# Fitting a minibinder to ATP synthase subunit delta

We begin with a 75-residue minibinder that lays two helices, joined by a long loop, against ATP synthase subunit delta from Eubacteriales.

Here is the target: MEKVDMRYAEALYELALEEDDLAAYYQDMQKVKDIFQADSMIIDFFAAALVSEKEKLALLEQTLEGQVGPYVLNFLKLLVKKKRIRWLIAICDDFKKKYLEHMGIVEGYVYSAMALDDAILTQIQSAISQKEKKQVQLQFVLDPSLLGGVKVVVGQHVYDGSLEARLGQLRAELLGSR

And here is the starting design: PPAGETEAERERRFVRMWRRVSAVLQEKAPPGKPLPPVPPFDPSLDDVDPDDDDDDEPATVDDFVRMIRTGDASQ

Co-folded model of the target and the binder:
Amino acid sequence: MEKVDMRYAEALYELALEEDDLAAYYQDMQKVKDIFQADSMIIDFFAAALVSEKEKLALLEQTLEGQVGPYVLNFLKLLVKKKRIRWLIAICDDFKKKYLEHMGIVEGYVYSAMALDDAILTQIQSAISQKEKKQVQLQFVLDPSLLGGVKVVVGQHVYDGSLEARLGQLRAELLGSR
Amino acid sequence: PPAGETEAERERRFVRMWRRVSAVLQEKAPPGKPLPPVPPFDPSLDDVDPDDDDDDEPATVDDFVRMIRTGDASQ
Repeated sequence: MEKVDMRYAEALYELALEEDDLAAYYQDMQKVKDIFQADSMIIDFFAAALVSEKEKLALLEQTLEGQVGPYVLNFLKLLVKKKRIRWLIAICDDFKKKYLEHMGIVEGYVYSAMALDDAILTQIQSAISQKEKKQVQLQFVLDPSLLGGVKVVVGQHVYDGSLEARLGQLRAELLGSR
Repeated sequence: PPAGETEAERERRFVRMWRRVSAVLQEKAPPGKPLPPVPPFDPSLDDVDPDDDDDDEPATVDDFVRMIRTGDASQ
């Protein structure tokens, strides 16, 4: 008994592999996620009994045809027909995981109290990729609780250059000499 | 949905949902494509979440691939 989102994500992933077009499907699924997360009402709308299936399918066709591949559009229609649209975001996340694994890309996060420009983020990403000996893709997360510096998390590895970490190390060294 | 909602209240909620969702989706549509018109409200639709026992059917991954390729959810 696999989770529903895993079966749907696996089906779309297998189709993308058969079509030798995995990157295009990944781009489409990321676009779909962005659209359906733009307003919480969108998922509620496509799940609502108040709106007929015919009208839901017509709206998907009118707004997304030409914006995503035809099989991605068919996939969305299938979720509506099977009343599984509430799983869509989980399905997109499962697909992303399969894609990144196939490409050998490891996802990580960089935390800072201040926004980082793209050039600095790219430099950090390159340095971390070198340390991890893998292609690492970092996402920035604003964390106002950091005193300064940056913290990078990749899987189970933490690269903590924050001021809190440095002060904590000094405090532990002073207390540990007891 | 609220208990005791009148037909007029359901219609207003339907129109509000449609307009809100179509506006967001239209932002992502190709330039120049018109907003989908609000369809006629159908008061006969049951505003209770649909029975999803069809969704418990044991379909395999291969079945879903076939449905995606064909656009036919019944096979």

The binder's first helix presents F14, M17, W18, V21 and L25 to a largely hydrophobic target surface that includes M41, I42, F45, L50 and L59. The loop, rich in proline and aspartate, passes target K83 and R84. The second helix rests F64, V65 and I68 along target Y8, A11 and L15, while its R69 forms salt bridges with target E18 and E19.

All the structures and binding changes we discuss are computed predictions, not observations. Each trial makes substitutions in the binder, starting from the best design so far, and is judged against that design.

## 1. A59L

The A59L substitution is predicted to be about neutral for affinity. This loop residue hydrogen-bonds to target R7 through its backbone, which leucine does just as alanine did. The larger side chain finds no partner of its own, and we keep the starting design.

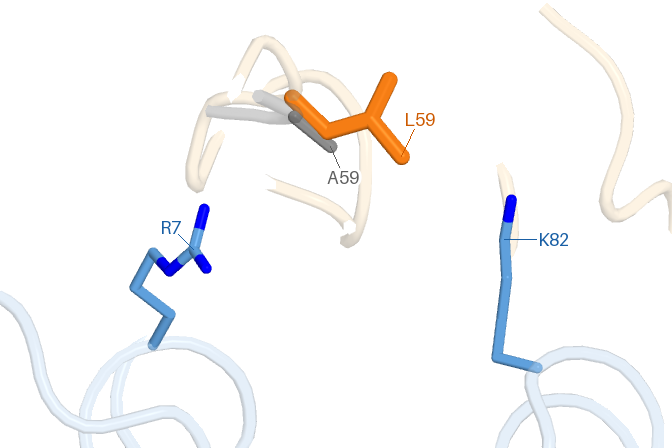
A59L beside target R7 and K82, with the old side chain in gray, the new one in orange and target residues in blue. The close-ups each come from a single predicted structure, whose polar contacts are dashed; the text counts only contacts that most of the models share.

## 2. D52P

We make the substitution D52P, and the computed outcome is essentially no change in binding. The loop aspartate has no steady partner, whereas proline lies against target R84 and W87. Notice that a new contact need not bring a gain. We stay with the starting design.

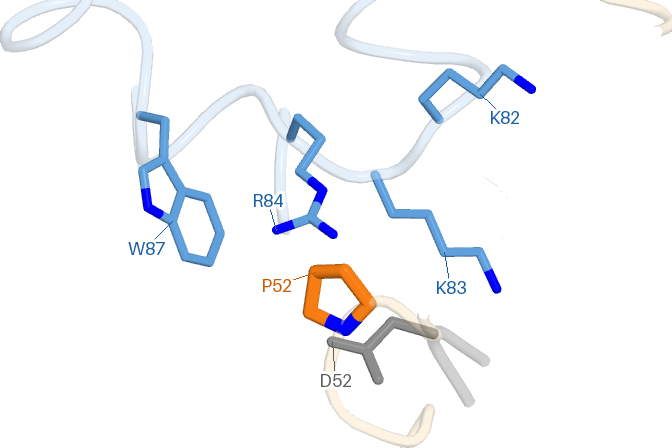
D52P with target K82, K83, R84 and W87.

## 3. P50D

From what the model says, P50D likely has little effect on binding. The loop proline leans on target K83, and aspartate only grazes it. You might expect an acid to pair with that lysine, but no such salt bridge appears, and the substitution is set aside.

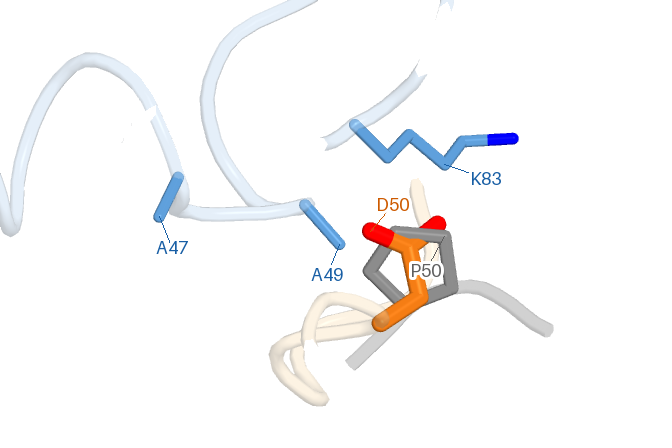
P50D with target A47, A49 and K83.

## 4. F64Y

With F64Y on the binder, predicted binding is flat. The ring, on the second helix, stays against target R7 and Y8, and the added hydroxyl hydrogen-bonds to target R84. That bond may only repay the cost of taking the hydroxyl out of water. Phenylalanine stays.

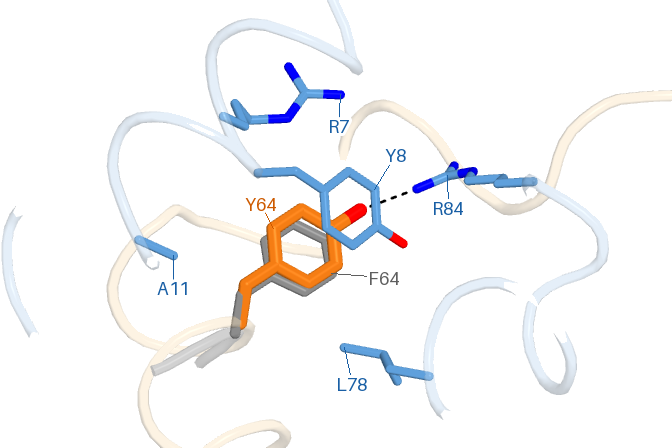
F64Y among target R7, Y8, A11, L78 and R84.

## 5. E27T/K28L/D52P

After E27T/K28L/D52P, the binder is predicted to hold the target more tightly than the best design so far does. At the end of the first helix, T27 brushes target I35, where glutamate had no lasting contact. Position 28 trades lysine's contact with target I35 for leucine's with target L64 and Q67. In the loop, P52 again meets target R84 and W87.

Since D52P alone was neutral, we might infer that the helix substitutions matter, perhaps by offering a less charged surface to hydrophobic neighbours. They could also depend on the proline. We carry all three forward.

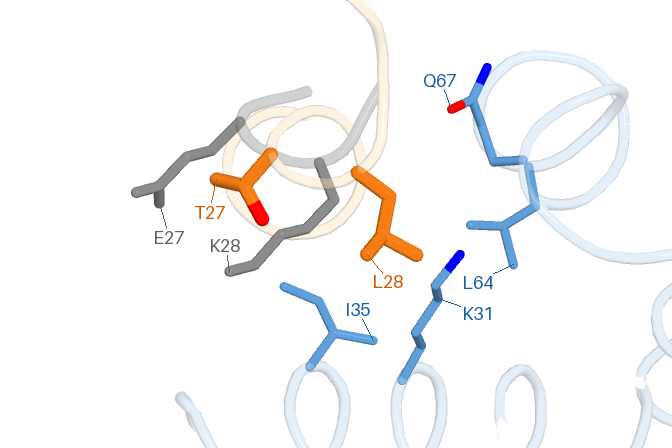
K28L and E27T with target K31, I35, L64 and Q67.

## 6. G71Y

G71Y leaves us with a weaker predicted binder. The glycine, just past the second helix, makes a backbone hydrogen bond to target K81. Tyrosine reaches target N74, K77 and L78 but gives up that bond, possibly because it needs a backbone shape that comes more easily to glycine. We keep the glycine.

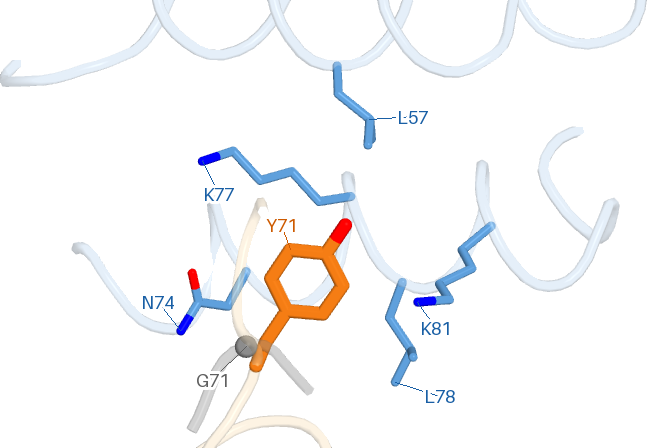
G71Y with target N74, K77, L78 and K81.

## 7. D51S

The D51S substitution enhances predicted affinity for the target. Aspartate and serine both merely skim target K83, so the contacts at this loop position don't explain the gain. Elsewhere, binder V21 picks up target L59, binder L25 swaps target L59 for I42, and binder D49 loses a salt bridge to target R86. S51 joins the best design so far.

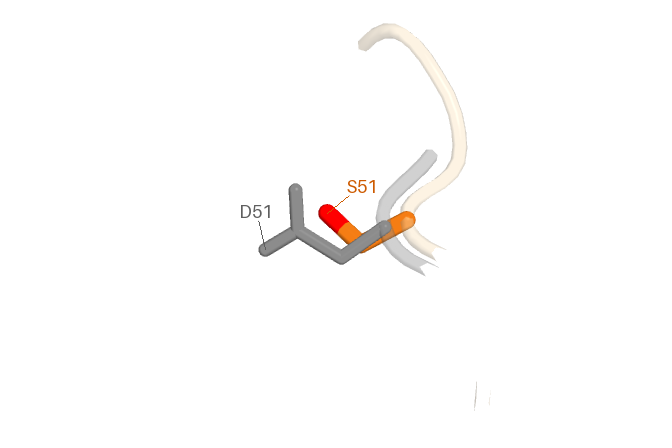
D51S, with no target residue near enough to be drawn.

## 8. R13L/P52A/D56E

Next we make R13L/P52A/D56E, and the outcome is a decline in computed binding. Position 13 touches target L50 either way. In the loop, however, alanine gives up proline's contacts with target K83, R84 and W87. Glutamate, despite keeping the charge, loses the salt bridge and backbone hydrogen bond that D56 makes to target K82. A loosened loop seems a plausible cause, though we can't single out one substitution. None is kept.

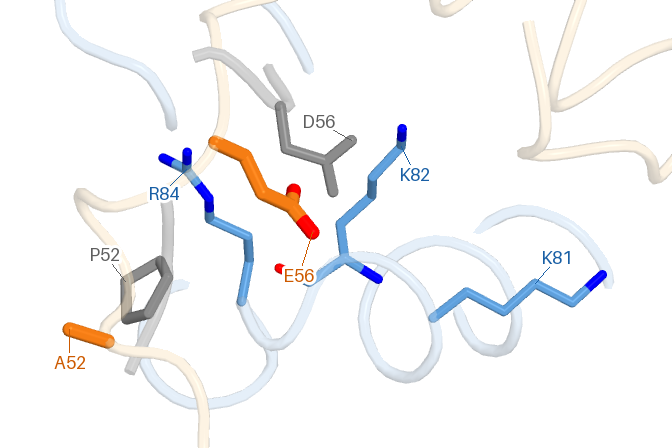
P52A and D56E near target K81, K82 and R84, with the old binder laid onto the new pose.

## 9. A59L

From what the model says, A59L on the current design likely diminishes binding. Alanine now hardly reaches target R7, and leucine restores the backbone hydrogen bond, so the local contacts don't account for the decline. The same substitution was neutral in the starting design, which suggests that its effect depends on the rest of the binder. Alanine stays.

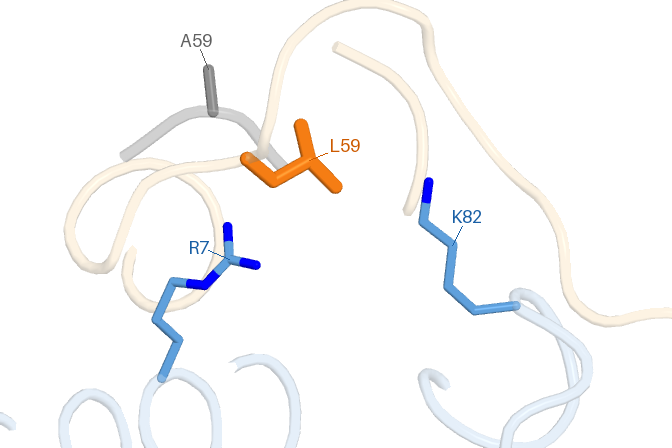
A59L with target R7 and K82.

## 10. M17F/D56S/A73Q

With M17F/D56S/A73Q on the binder, predicted binding is far down against the best design so far. On the first helix, phenylalanine keeps methionine's contacts with target M41 and F45 and adds D44 and A48. But S56 and Q73 have no steady partners, whereas D56 and A73 both bonded to target K82, with A73 also resting on target K81. Those losses may outweigh anything the ring adds, and we discard the set.

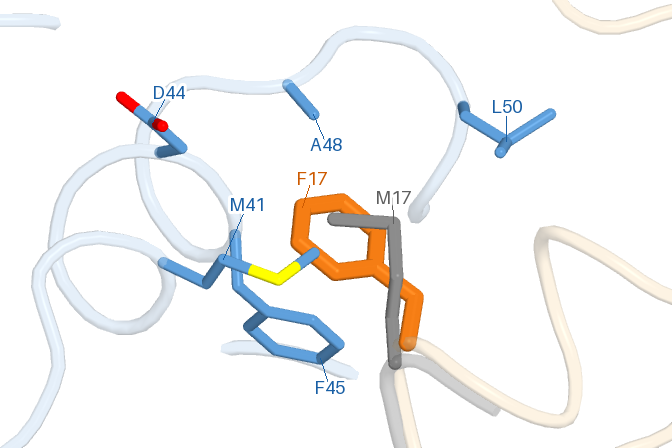
M17F with target M41, D44, F45, A48 and L50.

## 11. V24I/A29V/R69Y

After V24I/A29V/R69Y, the binder is expected to hold on far more loosely. Position 24 keeps target I42 but exchanges I35 for D39, and position 29 stays against target Q67. Tyrosine at 69 retains arginine's contacts with target L15 and Y71 and hydrogen-bonds to target E19. Being uncharged, it cannot replace the salt bridges to target E18 and E19. That is a likely cost, although this trial doesn't isolate it. Nothing is carried forward.

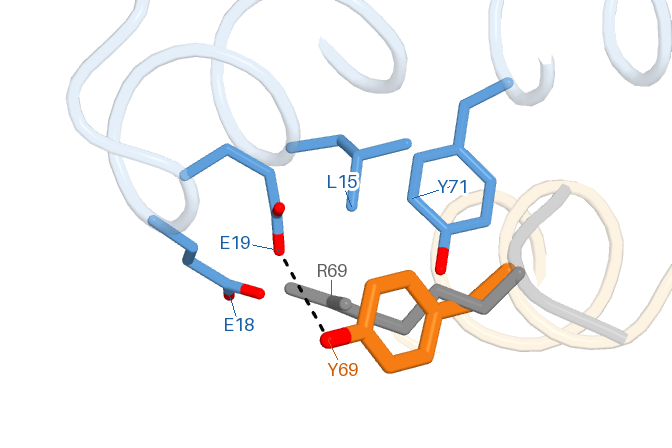
R69Y with target L15, E18, E19 and Y71.

## 12. P50N/V65A/M67Q

P50N/V65A/M67Q leaves the binder weaker in the prediction. Asparagine keeps proline's contact with target A49 but lets go of K83. On the second helix, alanine still touches target A11 but falls short of L15, which valine reached. Glutamine puts a polar group where methionine met target L78. Thinner hydrophobic contact could explain the result, and we drop all three.

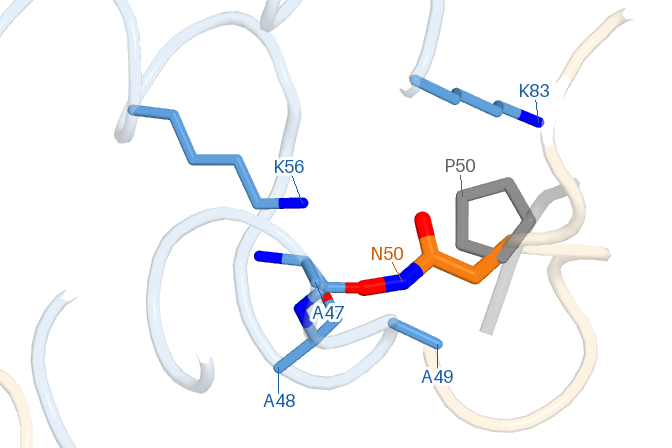
P50N with target A47, A48, A49, K56 and K83.

## 13. F14L

The F14L substitution sharply reduces predicted affinity. Here we can attribute a large effect to one position. Phenylalanine on the first helix spreads across target L50, V51 and E55, while leucine makes only glancing contact with L50 and V51. Being hydrophobic is apparently not enough, and the site seems to need the ring's reach and broad face. F14 stays.

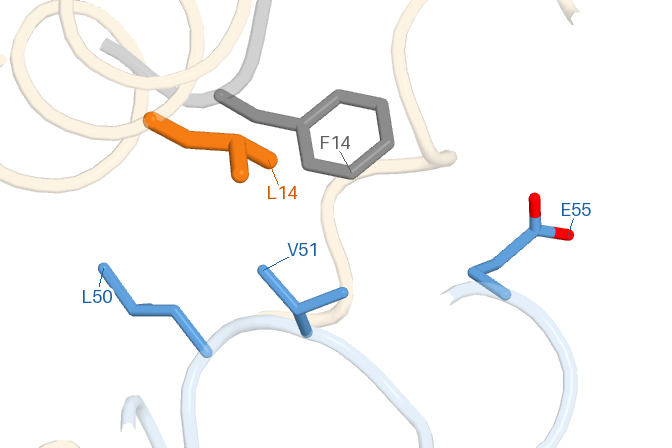
F14L with target L50, V51 and E55.

## 14. I68W

Now we make I68W, and the modelled outcome is a steep decline in binding. Isoleucine on the second helix nestles against target L15, Y71 and F75. Tryptophan keeps the backbone hydrogen bond to target N74, loses target Y71, and extends to target Y8, A11, L12 and L78. So it touches more yet fares much worse, perhaps because its bulk disturbs how the helix sits. We retain isoleucine.

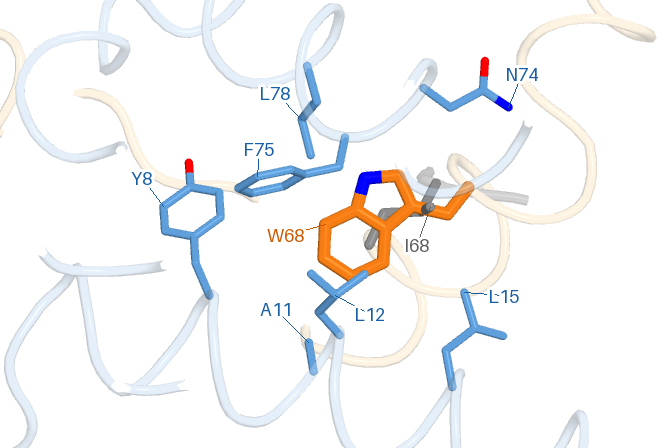
I68W among target Y8, A11, L12, L15, N74, F75 and L78.

## 15. R13M/P36H/L45I

From what the model says, R13M/P36H/L45I likely diminishes binding a great deal. Methionine touches target L50, as arginine did. Proline at 36 lies across target L59, Q62 and T63, but histidine engages only Q62, adding a hydrogen bond there. At 45, isoleucine keeps target S52 while shifting from V51 to A49 and L50. The loop may fit less snugly, but we can't divide up the blame, and none of these is adopted.

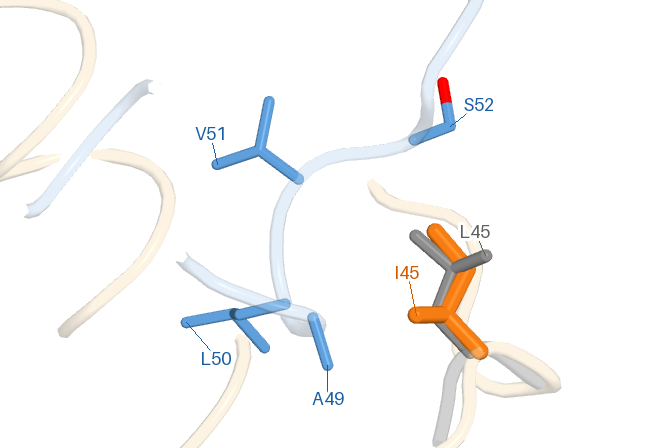
L45I with target A49, L50, V51 and S52.

## 16. P50E/E57D/A59R

With P50E/E57D/A59R on the binder, computed binding is about level with the best design so far. E50 keeps proline's neighbours and adds contact with target A48, a backbone hydrogen bond with target A47 and a salt bridge to target K56. D57 preserves glutamate's bonds to target Y8 and R84, and position 59 still scarcely meets target R7. Meanwhile, binder R10 and R13 lose target L50, so gains and losses may cancel. We leave the design as it was.

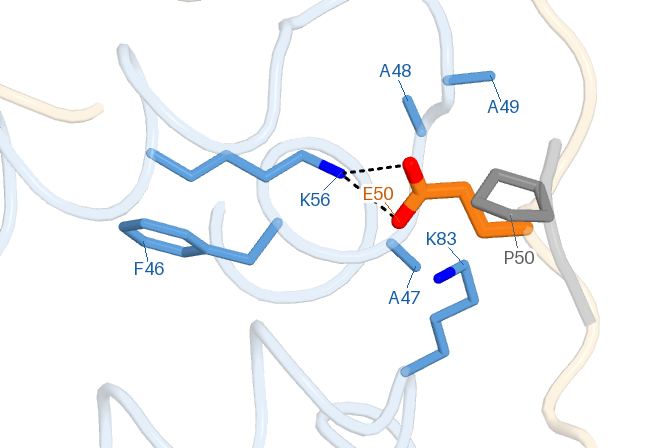
P50E with target A47, A48, A49, K56 and K83.

## 17. A73I

After A73I, the binder's predicted hold on the target is much looser. Alanine, near the binder's end, sits against target K81 and makes a backbone hydrogen bond to target K82. Isoleucine touches target L78 and K81, but that bond is gone. Its branched side chain may hold the backbone away, which would fit the loss of the same bond with the larger glutamine in trial 10. We keep alanine.

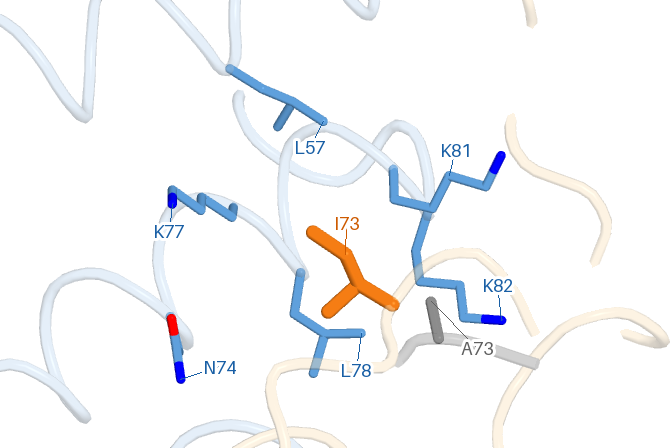
A73I with target N74, K77, L78, K81 and K82.

## 18. P50Y/I68L/R69N

P50Y/I68L/R69N leaves a far weaker binder, as modelled. Tyrosine meets target A49 and K83, just as proline did. Leucine at 68 loses target L15 and the backbone hydrogen bond to target N74, while gaining target L78. Asparagine at 69 only brushes target N74, giving up arginine's salt bridges and its contacts with target L15 and Y71. The second helix is the likelier source of trouble, though the substitutions aren't separated. We take none of them.

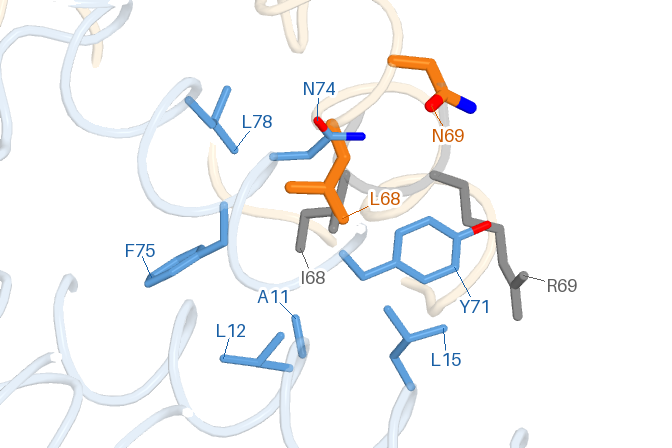
I68L and R69N with target L15, Y71, N74, F75 and L78.

## The resulting design

The best design overall comes from trial 7 and carries E27T/K28L/D51S/D52P. It is predicted to bind far better than the start, and its interface is modelled with confidence.

Here is its sequence: PPAGETEAERERRFVRMWRRVSAVLQTLAPPGKPLPPVPPFDPSLDDVDPSPDDDDEPATVDDFVRMIRTGDASQ

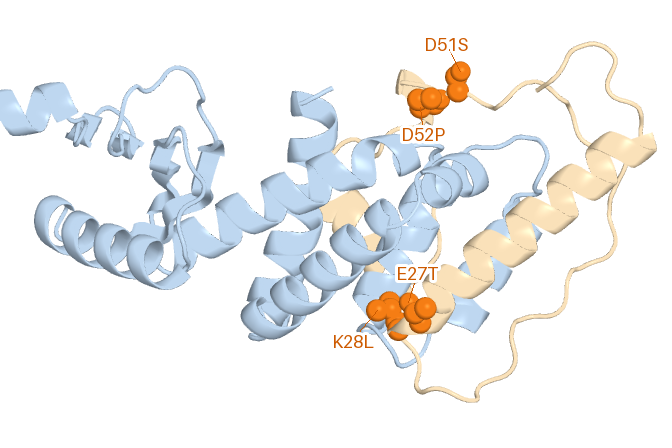
The whole final complex, with the target in pale blue, the binder in pale orange and the side chains that differ from the start as orange spheres.

## What this target wants from a binder

On the binder's first helix, the predictions favor a hydrophobic face. The clearest case is aromatic F14 against target L50 and V51. Binder M17, W18, V21 and L25 continue that face, though their roles were not tested individually, and the favored design ends the helix with uncharged T27 and L28.

In the loop, they favor serine at 51, for reasons the contacts leave open. Combined substitutions also point toward proline at 36, proline at 52 against target R84 and W87, and aspartate at 56 paired with target K82.

On the second helix, they favor isoleucine over bulky tryptophan at 68, and probably a positive arginine at 69 facing target E18 and E19. Beyond it, positions 71 and 73 do best small, with their backbones bonded to target K81 and K82.

So the predictions advise us against shrinking the ring at 14, crowding 68, removing the charge at 69, or trading those backbone hydrogen bonds for larger side chains that simply touch more of the target.